# Reshaping a minibinder against streptomycin 6-kinase

The starting design was a 64-residue minibinder with four helices, modelled against a bacterial streptomycin 6-kinase. All structures and outcomes described here were computed, and none was confirmed by experiment.

Target sequence: MTDRTIELQDVVRRKAAHLGRRGEEWLAGLPALVDDLADRWSITVGPPLSGGTASYVARARTADGQDAVLKIAIPEYDMSGQVRTLADADGNGYVRLLAHDVDRHAMLMEALDQPLGDVDVSPEDKIATLCATLRQAWQVPRPIEVTMDPAQEKARGLAELVGTLWERLGHPCSERVVKRALTYAERRAGAFDLDRCVVAHGDPHPANTLRVLTPRPGAESGFVFVDPDGFLADPTYDLGVVLRDWCPQLLAGDAPALARRYCALLAGHTGLDETAIWEWGFLERVSTGLYALSFGADEMARPYLETAELLV

Starting binder: EEEELLLFFFNFPGFRYILEQFIEENEEDEEIFSPMLDIMSAASSGNSSEAIELMFAFYPKRRK

Predicted starting complex, target first:
């Protein structure tokens, strides 16, 4: 019987409660699980950290004095893909994974510092850092046997999503925008080339790109990613996801000129096809806006759809 | 087929981040918070038909 007190953010506690018995068991078992992992992994668990919306996150220190972070997620999805990607990366472009227990949704990771999103530098400098970090992250070994490329399914899936949501939501953006997104999806699906695919991050952005505490191999940009999706895709997909953002900057100025400049920077830093980056970015922008709108997040959706109208 | 595709993207990590941001921003609004958690719970349990039905029942009530 443990007497460890666990401090959780209210949003995490409430999300766990909504899972019913599974979430209640997770909450009740968390103190004992932390004690068990502390013993098994030879760590001292320190104060909780904020920032996790679906996890217990705490400072930790290993027996040999390394600063670390313990993360125990609510058991609402399978994290085995994320763990596999981090383990295969072995710190190259990604946070080092020190220990894990997939069945208990637990990871021990190296401690990191501030997110790139909190660094007071220009969007252009953040893009450069994201590109440098992605080039390291894309070195994660590919599976030897691949039968169906998720990237090709991704483009077709996004086209289906865009078309379906546009109709079901009553045409919330112009037909010109939707037709452009569908044309780009067709081009991305038709340009699929397995030989060019990498294990993509899938969701690269400044908030999940964190500074390393000390310079190390695999973090030559000074930063590494957390929270990868870990699927095979053309690397331009990740750059399109980077391009999808920046809505406040686009809306405050000349959106076409600025988005084209960011796209050119992404291409220039990586040597990858600028047209592919643009087409993925536009497709991701439209799909993200429609997706947010589909669950009533109108204020979140509006910047994506408004910038799409400016960029069509 | 469309329902399965929508549920796939509803749970896809990139879209999940956007969904979680919305929930966090609205955690004080029970007319948003509780229904969205119900949708996520159904989706994460593999109950795709229920998740989709909850989403489209919830959507008309929100009005844009």
């Amino acid at each position: 019987m443990t007497d460890r007190t666990i401090e959780l953010q209210d949003v995490v506690r409430r999300k766990a409660a909504h899972l019913g018995r599974r979430g209640e068991e997770w909450l009740a078992g968390l103190p004992a699980l932390v004690d068990d992992l502390a013993d098994r992994w030879s760590i001292t668990v320190g104060p909780p950290l904020s920032g996790g919306t679906a996890s217990y996150v705490a400072r930790a220190r290993t027996a040999d004095g390394q600063d670390a972070v313990l993360k125990i997620a609510i058991p609402e999805y399978d994290m085995s893909g994320q763990v596999r990607t981090l383990a295969d990366a072995d710190g190259n472009g990604y946070v080092r994974l020190l220990a894990h227990d997939v069945d208990r949704h637990a990871m021990l990771m190296e401690a990191l510092d501030q997110p790139l999103g909190d660094v007071d530098v220009s969007p252009e400098d953040k893009i450069a850092t994201l590109c440098a970090t992605l080039r390291q992250a894309w070195q994660v070994p590919r599976p030897i046997e691949v039968t169906m490329d998720p990237a090709q399914e991704k483009a077709r899936g996004l086209a289906e999503l865009v078309g379906t949501l546009w109709e079901r939501l009553g045409h919330p953006c112009s037909e010109r925008v939707v037709k452009r997104a569908l044309t780009y999806a067709e081009r991305r699906a038709g340009a699929f080339d397995l030989d060019r695919c990498v294990v993509a991050h899938g969701d690269p952005h400044p908030a999940n790109t964190l500074r390393v505490l000390t310079p190390r191999p695999g973090a030559e940009s000074g930063f590494v990613f957390v929270d990868p999706d870990g699927f095979l895709a053309d690397p331009t997909y990740d750059l399109g996801v980077v391009l999808r953002d920046w809505c406040p900057q686009l809306l405050a100025g000349d959106a076409p000129a600025l988005a084209r400049r960011y796209c050119a920077l992404l291409a220039g830093h990586t040597g990858l096809d600028e047209t592919a980056i643009w087409e993925w970015g536009f497709l991701e922008r439209v799909s993200t806006g429609l997706y947010a709108l589909s669950f009533g997040a109108d204020e979140m959706a509006r910047p994506y759809l408004e910038t799409a109208e400016l960029l069509v | 087929e469309e329902e399965e595709l929508l549920l796939f993207f509803f749970n896809f990590p990139g879209f999940r981040y956007i969904l979680e941001q919305f929930i966090e921003e609205n955690e004080e609004d029970e007319e948003i918070f509780s229904p969205m958690l119900d949708i996520m719970s159904a989706a994460s349990s593999g109950n795709s038909s229920e998740a989709i039905e909850l989403m489209f029942a919830f959507y008309p009530k929100r009005r844009k």

The binder's first helix lay along target Gly157, Glu160, Leu161 and Leu165. Its second set Phe15 among target Leu158, Leu161, Ser287 and Tyr291. Binder Leu19, Phe22, Met36 and Phe58 gathered around target Phe295, while the third helix also reached target Arg14, Lys15 and His18.

## Design 1: P13R

Carrying P13R, the modelled complex appeared more stable than the starting one. In the binder's second helix, Pro13 had rested against target Asp229. Arginine kept that contact and formed a salt bridge with target Asp227. A long, positive side chain probably suited this acidic loop well enough to outweigh polar contacts lost by binder Phe15 and Glu20. This design became the running best.

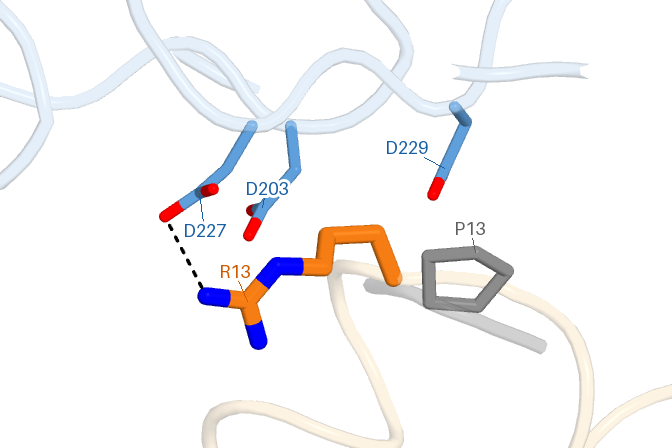
P13R, with the old side chain in gray, the new one in orange, and target Asp203, Asp227 and Asp229 in blue. Dashes in these pictures mark polar contacts in a single prediction; some don't hold up in repeat predictions, and the text doesn't count them.

## Design 2: L5M/Q21M/F22L

With L5M/Q21M/F22L in place, the target was predicted to be engaged worse than by the running best. Binder Met5 traded target Gly157 and Glu160 for Thr164, and binder Met21 settled against target Met300. Leucine at binder position 22 lost the ring's contacts with target Phe295 and Gly296. That loss was a plausible cause, although the three mutations were not separated. None was kept.

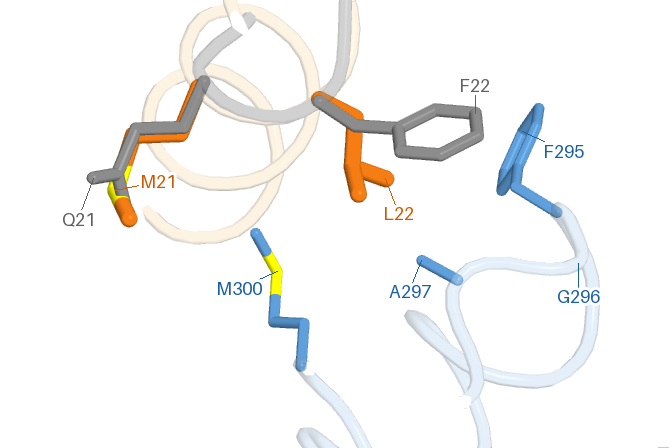
F22L and Q21M beside target Phe295, Gly296, Ala297 and Met300.

## Design 3: L5A/F12L/L37K

Next came L5A/F12L/L37K, and predicted affinity worsened. Binder Ala5 retained only target Glu160, while Leu12, in a binder loop, lost target Phe231 and merely grazed target Lys154. Binder Lys37 gained a salt bridge to target Glu76, which apparently could not make up for the two smaller hydrophobic side chains. The running best stood.

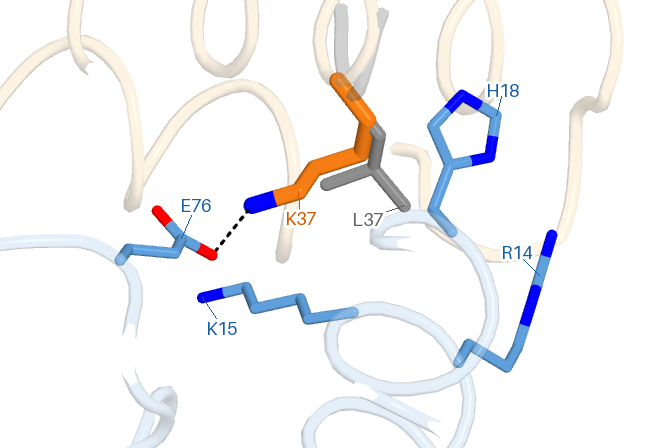
L37K with target Arg14, Lys15, His18 and Glu76.

## Design 4: E1S/I18L/F58L

Under E1S/I18L/F58L, computed binding was better. Binder position 1 had no steady partner before or after, Leu18 touched target Thr288 and Met300 as isoleucine had, and binder Leu58 gave up target Phe295. Elsewhere, binder Ser44 gained a hydrogen bond to target Arg22. These contacts did not clearly explain the gain. All three mutations were carried forward.

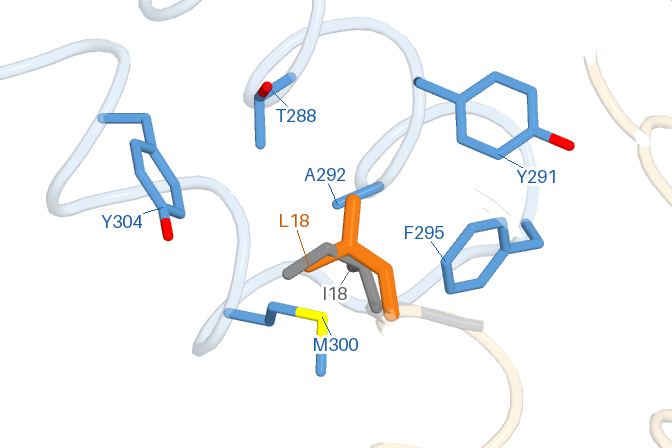
I18L among target Thr288, Tyr291, Phe295 and Met300.

## Design 5: L19A

The bottom line on L19A was essentially unchanged predicted binding. Alanine in the binder's second helix still touched target Phe295, and neighbouring binder Phe15 and Leu18 gained contacts with target Tyr291. Such adjustments may have compensated for the missing bulk. The running best retained leucine.

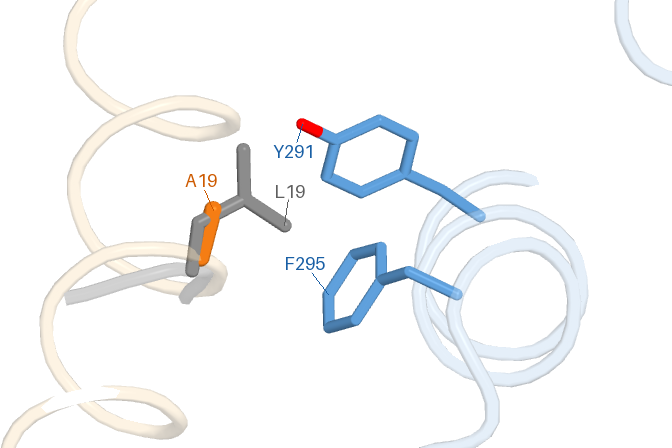
L19A next to target Tyr291 and Phe295.

## Design 6: F12W/M36F/S44A

The F12W/M36F/S44A variant was expected to bind far more weakly than the running best. Binder Trp12 touched target Lys154 instead of Phe231, binder Phe36 stayed against target Phe295, and binder Ala44 lost target Tyr77 and the hydrogen bond to target Arg22. The bulkier aromatic side chains may have fitted poorly, but no single mutation could be blamed. The set was dropped.

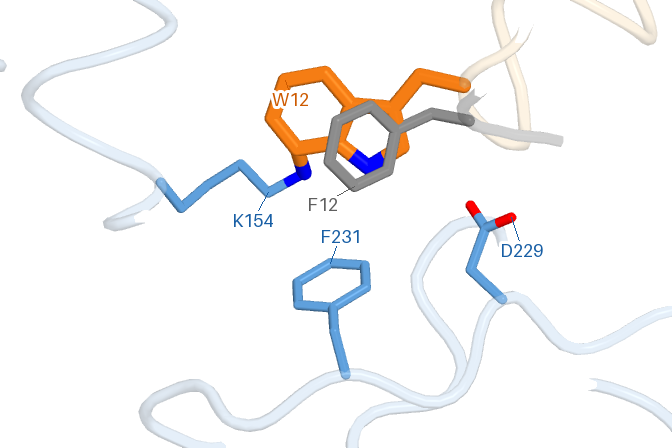
F12W with target Lys154, Asp229 and Phe231.

## Design 7: F22I

Carrying F22I, the modelled complex appeared less stable than the running best. Isoleucine in the binder's second helix touched target Ala297 and Met300 but missed Phe295, just as leucine had in design 2. Together, the results suggested that reaching this target ring took phenylalanine's length and flat face. Binder Phe22 stayed.

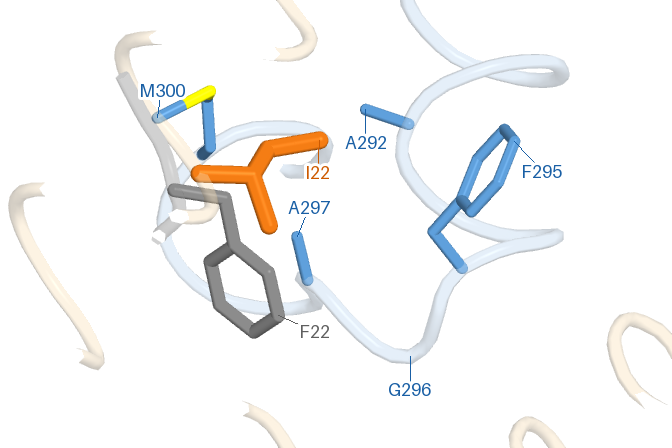
F22I beside target Phe295, Ala297 and Met300.

## Design 8: M36Q

With M36Q in place, predicted engagement was far worse than for the running best. Methionine in the binder's third helix had lain against target Phe295, whereas glutamine hydrogen-bonded to that residue's backbone. The two side chains are similar in size, so polarity was the likely problem: an amide is costly to strip of water, and a hydrogen bond may not repay that cost. Methionine was retained.

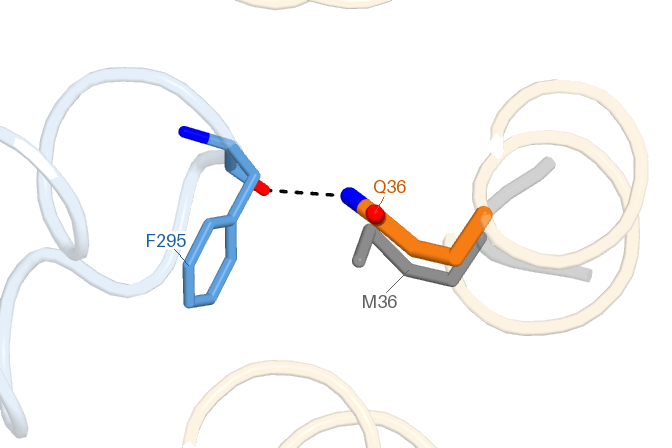
M36Q next to target Phe295.

## Design 9: L37I

L37I followed, and predicted affinity was roughly maintained. From the binder's third helix, both isomers leaned on target Lys15 and His18, suggesting that this surface cared little where the side chain branched. The mutation was not adopted.

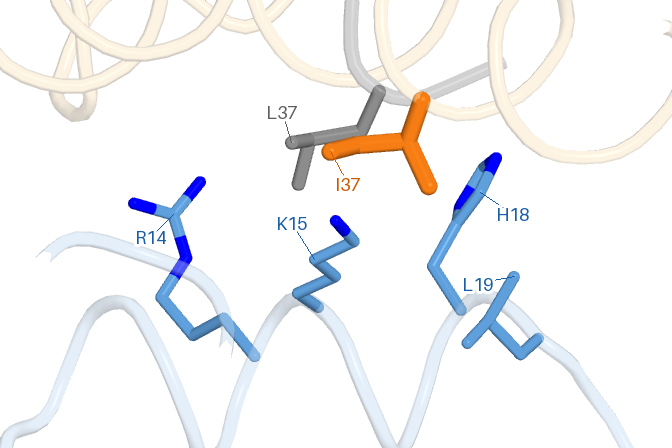
L37I with target Arg14, Lys15, His18 and Leu19.

## Design 10: R16K

Under R16K, computed binding was worse. Lysine preserved both the positive charge and this second-helix position's contact with target Tyr77. Elsewhere, however, binder Phe12 lost target Phe231, and binder Arg13 fitted less closely against target Asp227. Arginine's broad guanidinium group may have sat better on the tyrosine and steadied its neighbours. The running best kept Arg16.

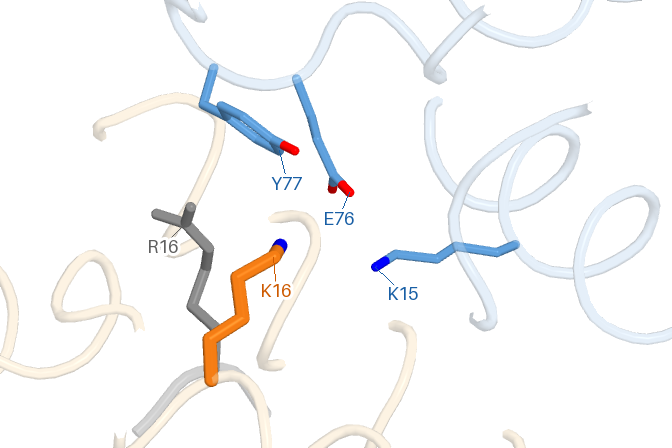
R16K near target Lys15, Glu76 and Tyr77.

## Design 11: L7Y

The bottom line on L7Y was improved predicted binding. Leucine in the binder's first helix had made no lasting target contact, but tyrosine lay against target Lys154, which binder Phe8 now also reached. Nearby, binder Glu2 lost a salt bridge to target Arg168, and binder Ser1 gained a backbone hydrogen bond to target Glu160. Aromatic rings suit lysine's long chain and positive tip, so they probably helped, perhaps along with a shift in pose. L7Y joined the running best.

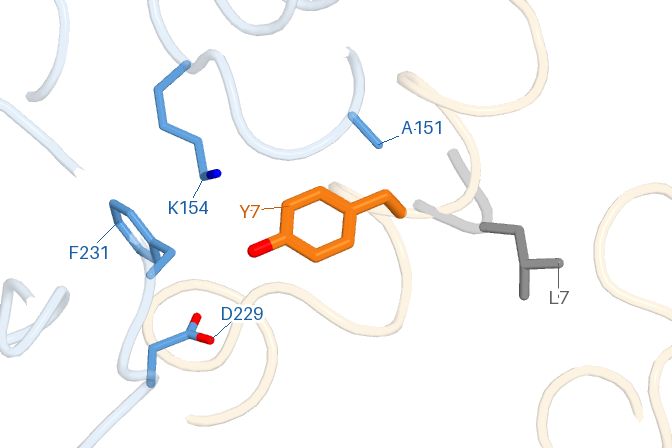
L7Y, with the old binder laid onto the new pose, near target Ala151, Lys154, Asp229 and Phe231.

## Design 12: S44F

The S44F variant was expected to bind about on par with the running best. In the binder's third helix, phenylalanine gave up serine's hydrogen bond to target Arg22 and spread across target Arg22, Pro75 and Glu76. The added surface seemingly balanced the lost bond. Serine remained.

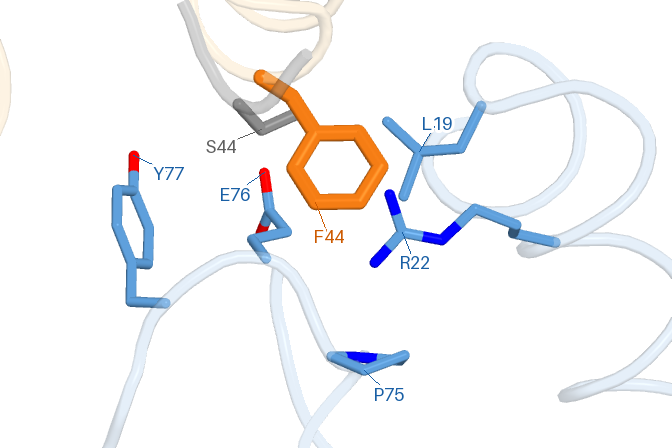
S44F among target Arg22, Pro75, Glu76 and Tyr77.

## Design 13: F9S/E20D/R62I

Carrying F9S/E20D/R62I, the modelled complex appeared less stable than the running best. Binder Ser9 kept its backbone hydrogen bond to target Tyr291 but lost the ring's contacts with target Leu161, Leu165 and Tyr291, and binder Tyr7 and Phe8 also shed contacts. Binder Asp20 gained a salt bridge to target Lys15, while binder Ile62 still touched target Gly296. A loosened first helix was the likeliest cause, though F9S was not tested alone. Nothing was carried forward.

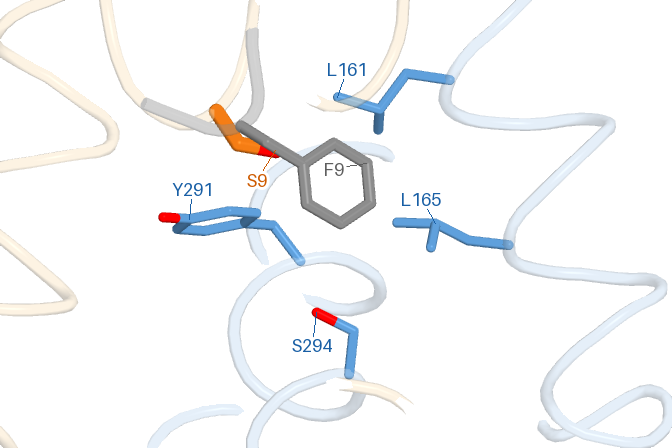
F9S facing target Leu161, Leu165, Tyr291 and Ser294.

## Design 14: F8Y/F15I/R62A

With F8Y/F15I/R62A in place, the target was predicted to be engaged far worse than by the running best. Binder Tyr8 left target Lys154, Leu158 and Leu161 and hydrogen-bonded to the target backbone from Ala151 to Glu153. Binder Ile15 held on to target Tyr291 but lost Leu158, Leu161, Ser287 and Thr288. Binder Ala62 kept target Gly296. Withdrawing from the target's leucines probably did the damage, although each mutation's share was unknown. The set was discarded.

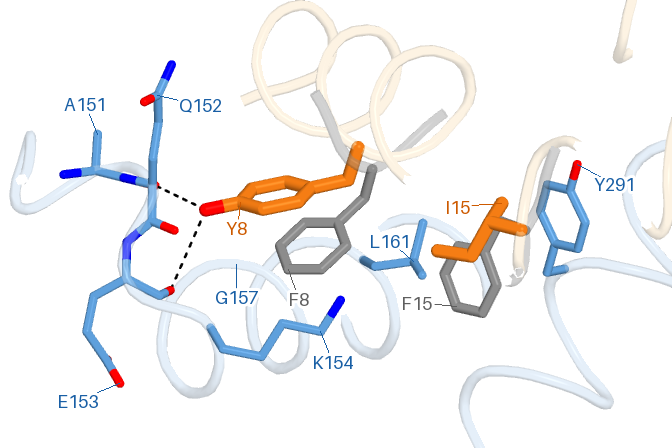
F8Y and F15I with target Ala151, Gln152, Glu153, Leu161 and Tyr291.

## The resulting binder

The overall best was design 11, which carried E1S/L7Y/P13R/I18L/F58L. Its predicted binding was far better than the starting design's, and its interface was modelled with confidence.

Final binder: SEEELLYFFFNFRGFRYLLEQFIEENEEDEEIFSPMLDIMSAASSGNSSEAIELMFALYPKRRK

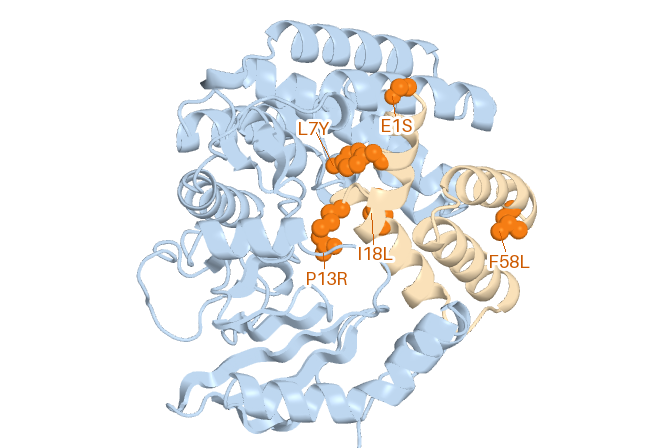
The whole final complex, with the target in pale blue, the binder in pale orange and side chains that differ from the start as orange spheres.

## What this target wants

The predictions favored a hydrophobic centre in two parts. Binder Phe8, Phe9 and Phe15 covered the surface formed by target Leu158, Leu161, Leu165 and Tyr291, while binder Phe22 and Met36 flanked target Phe295. Single mutations supported an aromatic ring at position 22 and a nonpolar chain at 36. The case for binder Leu5, Phe8, Phe9, Phe12 and Phe15 rested on combined mutations.

Around that centre, the predictions favored binder Arg13 at target Asp227 and Asp229, binder Arg16 over lysine at target Tyr77, and binder Tyr7 at target Lys154. Binder positions 19, 37 and 44 tolerated alanine, isoleucine and phenylalanine, respectively. The predictions disfavored designs that shrank the central rings or traded hydrophobic contact for polar bonds, even when a new hydrogen bond or salt bridge appeared.